Side-chain replacements in a minibinder against a bacterial four-helix bundle protein

A lone tryptophan marked the binding site on the target, a bacterial four-helix bundle protein, amid nonpolar patches and many charged side chains. The 66-residue minibinder met this surface with two helices and their neighboring loops. All structures were modeled, so every effect on binding described here is a prediction rather than a measurement.

Target sequence: MTKLTPMSANSDKPFDLEERTAVFGEQVIDFAKEIPKNEVTKPLISQIVRSGTSVGANYVEADDAVSNKEFRNKIATCKKEARETKHWCRMIVRAAPEMREKAKPLWQEAKELHLIFAAIHRSRSE

Starting binder, the first working design: VSRDKMSKAQRRERVAFTIKLFPKVADEQPQGFADPTDGSGKQEERDERAFTAIVQREFRKYLAAQ

Predicted complex (target, then binder):
Amino acid sequence: MTKLTPMSANSDKPFDLEERTAVFGEQVIDFAKEIPKNEVTKPLISQIVRSGTSVGANYVEADDAVSNKEFRNKIATCKKEARETKHWCRMIVRAAPEMREKAKPLWQEAKELHLIFAAIHRSRSE
Amino acid sequence: VSRDKMSKAQRRERVAFTIKLFPKVADEQPQGFADPTDGSGKQEERDERAFTAIVQREFRKYLAAQ
Repeated sequence: MTKLTPMSANSDKPFDLEERTAVFGEQVIDFAKEIPKNEVTKPLISQIVRSGTSVGANYVEADDAVSNKEFRNKIATCKKEARETKHWCRMIVRAAPEMREKAKPLWQEAKELHLIFAAIHRSRSE
Repeated sequence: VSRDKMSKAQRRERVAFTIKLFPKVADEQPQGFADPTDGSGKQEERDERAFTAIVQREFRKYLAAQ
């Protein structure tokens, strides 16, 4: 019925990373609201909401960082939370297979954010 | 010149550059993105290193052209 495509690969994604990660957190919240609640999914819902909203929260701190060391540390956290959100998407699809189509765009965006943060975090020179 | 001495503005410039570059790299390379139910940590590490290397190379070119 309704195709949820909040993060298309090209034209619809914000180039402002603060906005993009805030939108990602909102989309995780909307996704979490649709998950059927039972004793298996409840803990998974809590986990994905925490990890998905933490990406943007840590990026705001990274952008405000006083030092490059603090910046890199906060970017590393953003990277970790994005990867963890991918994990919870997988767990939720296992627990509630009917969520698969709605999980795909979130999983894809979490993967893209993880790669973006990795590139921001990592330096090839010493 | 130390790469760890970027100003806040330079950090933001590199962030913006990285975001803009990502879809161009993704469009130019065959993508074997895993199904949400199938995970591969080693493929993720390879993708991460490949994109990071491209960003570092292209950002250096971008700065030289300024």

In round 1, the binder replacement R12->Y was predicted to diminish binding sharply. The arginine, in helix 1, had formed a salt bridge with target D63, which tyrosine only grazed. Loss of the charge pair probably explained the drop, and R12 stayed.

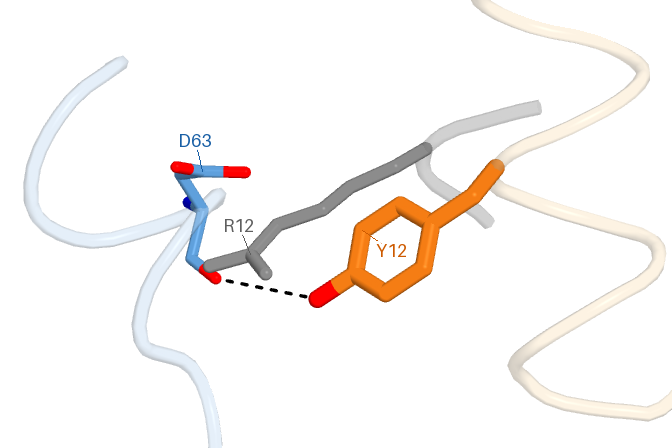
R12->Y beside target D63, with the old side chain gray, the new one orange and target residues blue. Dashes in these pictures mark polar contacts in a single prediction; the text goes by what most predictions agree on, which may be fewer bonds.

Round 2 tested V15->M, which was computed to be strongly unfavorable. Valine had rested against target L17 and I120 from helix 1, whereas the variant could not be placed reliably. The longer methionine may not have fitted a space suited to a compact side chain.

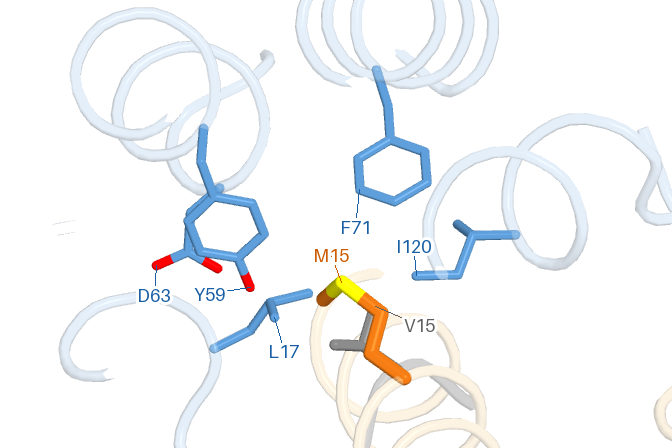
V15->M among target L17, Y59, D63, F71 and I120.

K8->Y, in round 3, was expected to reduce affinity. The helix 1 lysine had only brushed target D63, D64 and A65, and tyrosine made no lasting contact. Positive charge near those aspartates may have helped, although binder R11 also lost its hydrogen bond to target N68.

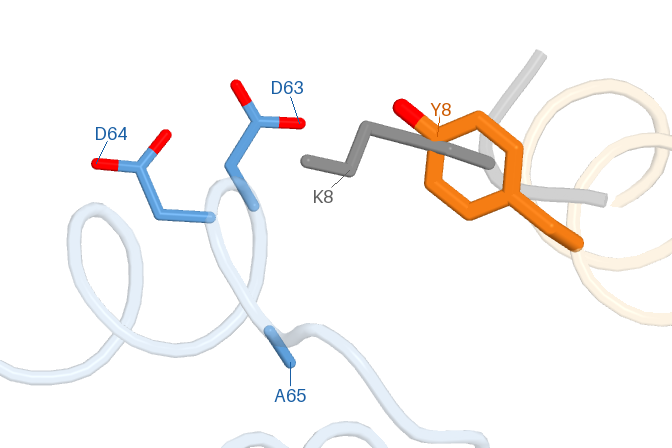
K8->Y near target D63, D64 and A65.

Round 4 combined I19->L/E44->N/V55->M and left predicted binding about the same. Leucine in helix 1 added target I116 to its contacts with F15 and L17. In helix 2, asparagine traded salt bridges with target R83 and K86 for a hydrogen bond to K86, while methionine kept valine's contact with target A119. Gains and losses may have canceled, and the set was not kept.

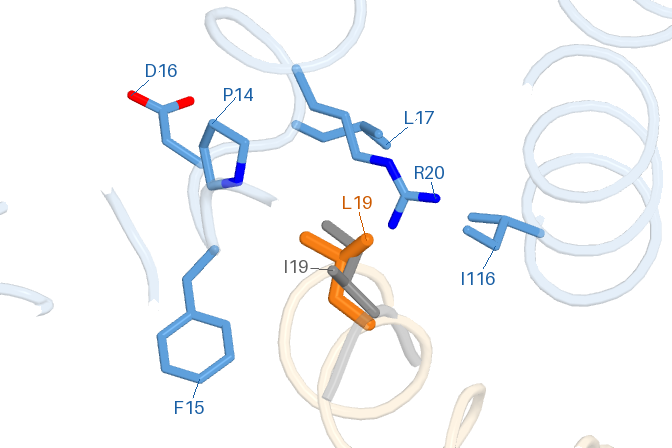
I19->L with target F15, L17, R20 and I116.

In round 5, K5->S/T52->I was computed to be roughly neutral. Loop position 5 remained at the fringe of target N68, and position 52 in helix 2 stayed against target R122 while exchanging A119 for A118. The working design was unchanged.

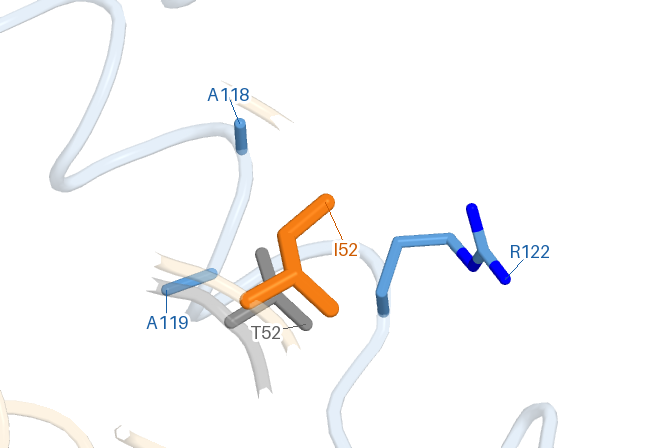
T52->I beside target A118, A119 and R122.

R11->V/E48->F, in round 6, was expected to reduce affinity greatly. R11 in helix 1 had hydrogen-bonded to target N68 and the A65 backbone while lying against F71. E48 in helix 2 had paired with target K79. Neither nonpolar substitute could supply those polar bonds, but the variant had no dependable pose, and the two effects could not be separated.

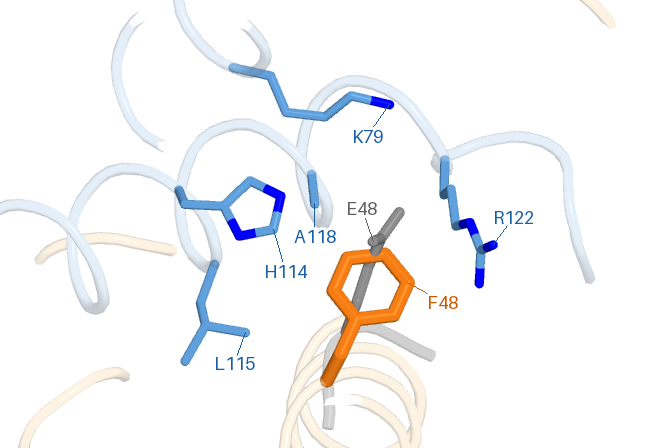
E48->F with target K79, H114, L115, A118 and R122.

Round 7 introduced R14->F, which was predicted to boost binding. From helix 1, arginine had hydrogen-bonded to the backbone of target A119, I120 and R122. Phenylalanine instead packed against target I120 and S123, suggesting that covering this surface with a ring was worth more than those bonds. This variant became the working design.

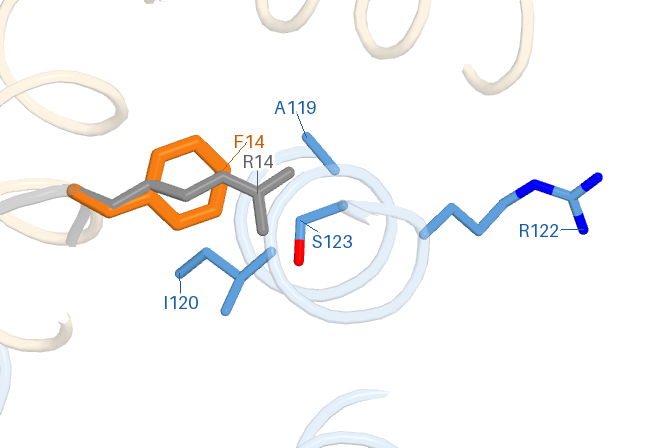
R14->F beside target A119, I120, R122 and S123.

In round 8, F14->Y/T18->S was computed to be highly unfavorable. Both original helix 1 residues had touched target I120, and no trustworthy pose emerged for the variant. Burying a tyrosine hydroxyl or removing the threonine methyl could each have disturbed that packing.

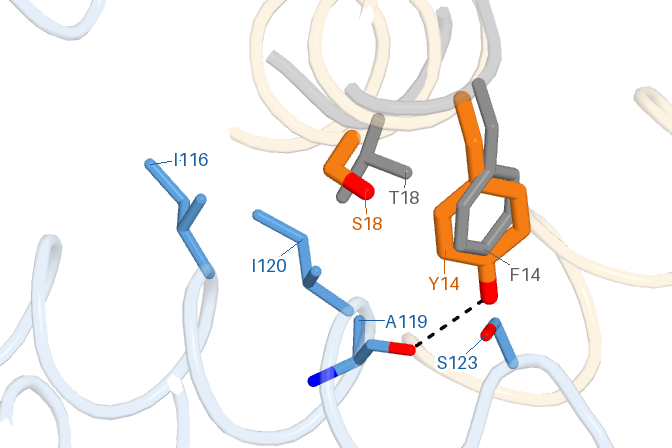
F14->Y/T18->S with target I116, A119, I120 and S123.

Round 9 brought R3->V/D27->K/D47->Q, a set expected to enhance affinity. In the N-terminal loop, valine kept a backbone hydrogen bond to target N68 but left S123 for F71 and R72, and binder D4 gained a salt bridge with target R72. Position 47 in helix 2 exchanged packing on target L115 for a hydrogen bond to K111, while position 27 in helix 1 had no stable contact either way. No single replacement could be credited, and all three were carried forward.

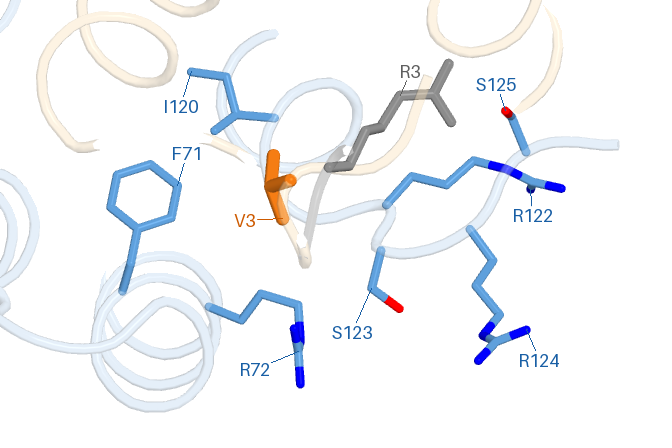
R3->V among target F71, R72, S123 and R124.

S2->D, in round 10, made little difference to predicted binding. The loop serine had skimmed target S123 and R124, whereas aspartate formed a salt bridge with target R72 and hydrogen bonds to S125. The cost of stripping water from these polar groups perhaps offset the new bonds. Serine was retained.

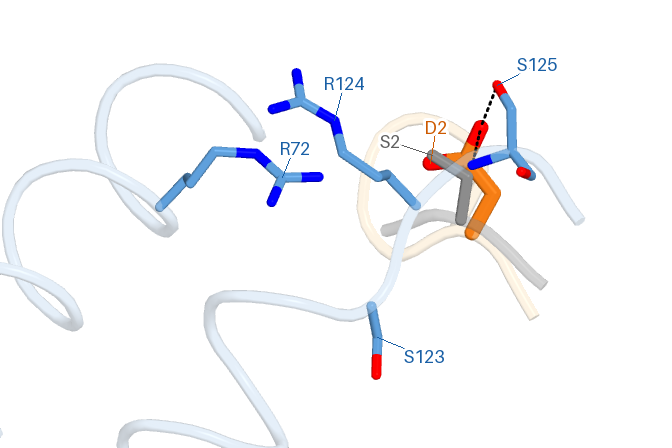
S2->D near target R72, S123, R124 and S125.

Round 11 tried M6->H, which was predicted to diminish binding. This loop position lost its backbone hydrogen bond to target N68, as did binder V3, and binder D4 parted from target R72. Because the lost bonds to N68 involved the main chain, histidine probably acted by altering the loop's shape.

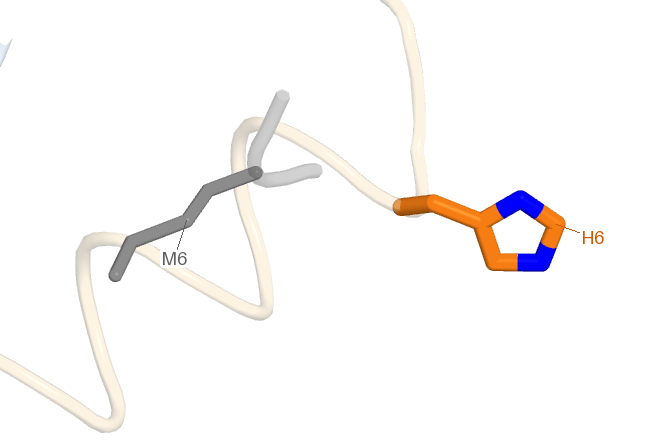
M6->H with the old binder laid onto the new pose and no target residue close enough to draw.

In round 12, T18->I/F51->I was computed to be unfavorable. Position 18 kept target I120 but lost I116. In helix 2, F51 had covered target L115, I116 and A119, while the smaller isoleucine scarcely reached L115 and A119. Thinner packing over this nonpolar patch was a likely cause, though either replacement could have contributed.

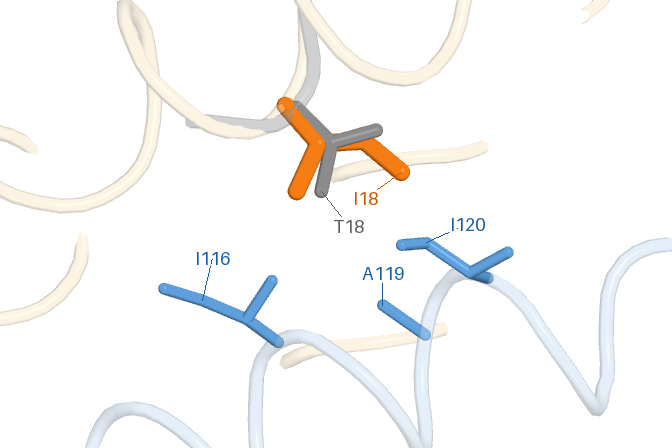
T18->I beside target I116, A119 and I120.

Q47->E/E48->L/Q56->T, all in helix 2, was expected in round 13 to reduce affinity. E47 turned the hydrogen bond with target K111 into a salt bridge, and position 56 moved from touching target S125 to hydrogen-bonding with S123. L48 lay against target L115 and A118 but gave up the salt bridge to K79, a plausible source of the decline that was not tested alone.

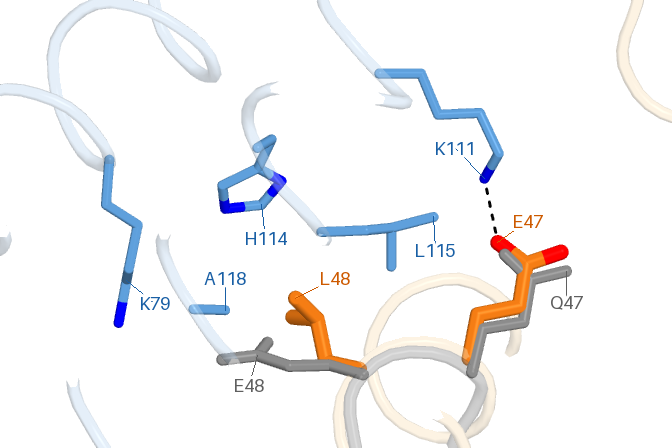
Q47->E/E48->L with target K79, K111, H114, L115 and A118.

Round 14 joined S2->D/F22->A/T52->S and was predicted to diminish binding severely. F22 in helix 1 had spanned target E112, L115 and I116; alanine reached only I116, and the binder shifted on the target. D2 repeated the contacts that had been neutral in round 10, and S52 kept threonine's partners, so loss of the aromatic ring was the likeliest explanation.

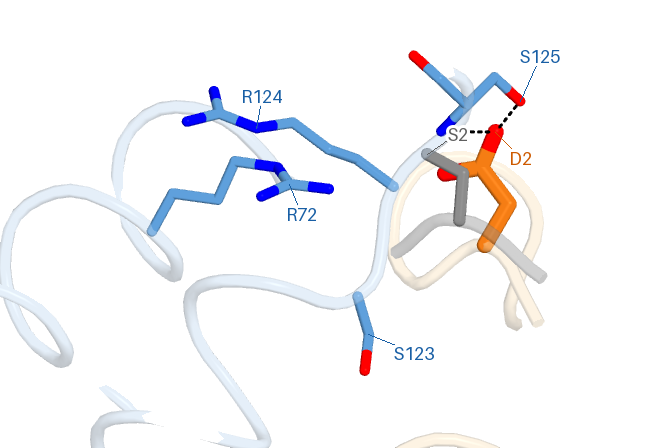
S2->D with target R72, S123, R124 and S125.

In round 15, I19->V/G32->I was computed to be favorable. Valine touched target F15 and L17, where isoleucine in the working design had reached only L17. Loop residue G32 had grazed target K111, and I32 made no steady contact, but neighboring binder F33 gained a backbone hydrogen bond to target K111 and packing on L115. A closer fit or a less flexible loop may have been responsible, and both replacements entered the working design.

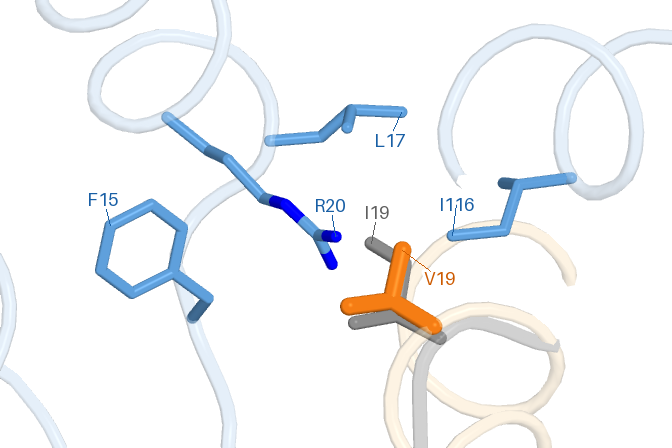
I19->V among target F15, L17, R20 and I116.

Round 16 tested V1->L/R11->F/F14->W, which was expected to reduce affinity steeply. The terminal residue lost its faint contact, and W14 lay on target A119 and I120 instead of I120 and S123. F11 still touched target F71 but could not hydrogen-bond to A65 or N68, and binder V3 and M6 also let go of target N68. Together with round 6, this suggested that R11 helped anchor the loop, although it was never replaced alone.

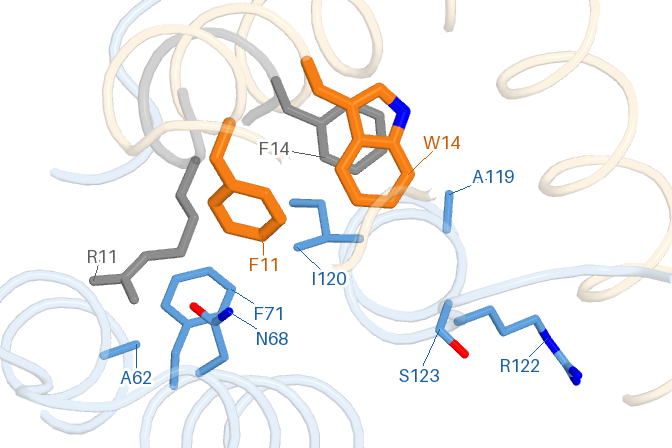
R11->F/F14->W with target N68, F71, A119, I120 and S123.

In round 17, D35->M/E44->D/T52->S left expected affinity essentially unchanged. Loop residue M35 stayed on target W107 without aspartate's salt bridge to K111. The shorter D44 still paired with target K86 but lost R83 and H114, and S52 remained against target A119 and R122. The lost contacts appeared dispensable in this combination, which was not adopted.

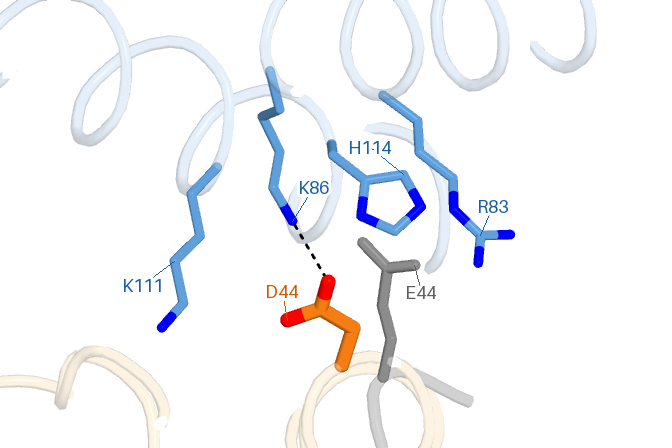
E44->D near target R83, K86, K111 and H114.

The best design overall was the working design from round 15, carrying R3->V/R14->F/I19->V/D27->K/G32->I/D47->Q. These replacements together were predicted to boost binding greatly over the start, and the interface was modeled with confidence.

Final binder sequence: VSVDKMSKAQRREFVAFTVKLFPKVAKEQPQIFADPTDGSGKQEERQERAFTAIVQREFRKYLAAQ

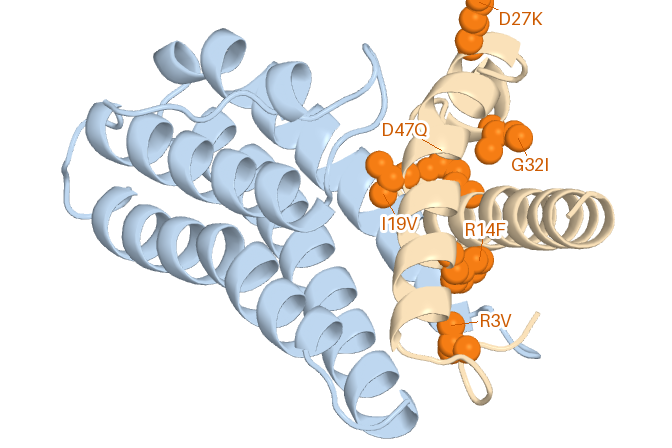
The final complex, with the target pale blue, the binder pale orange and side chains that differ from the start as orange spheres.

The predictions favored a closely fitted nonpolar center. Phenylalanines at binder positions 14, 22 and 51 covered the target surface around L115, I116, A119 and I120, while compact, branched V15, T18 and V19 met target F15, L17, I116 and I120. Around that center, they favored binder R11 bonding to target A65 and N68, R12 opposite target D63, E48 opposite target K79, and an N-terminal loop with V3 and M6 holding its backbone against target N68.

Binder positions 2, 5, 35, 44, 52 and 55 accepted changes in variants with little predicted effect, and extra polar contacts alone did not guarantee a gain. The predictions argued against lengthening V15, replacing K8 or R12 with tyrosine, and putting histidine at position 6. Less directly, since the evidence came from combined replacements, they also disfavored shrinking F22 or F51, enlarging F14, and making position 11 or 48 nonpolar.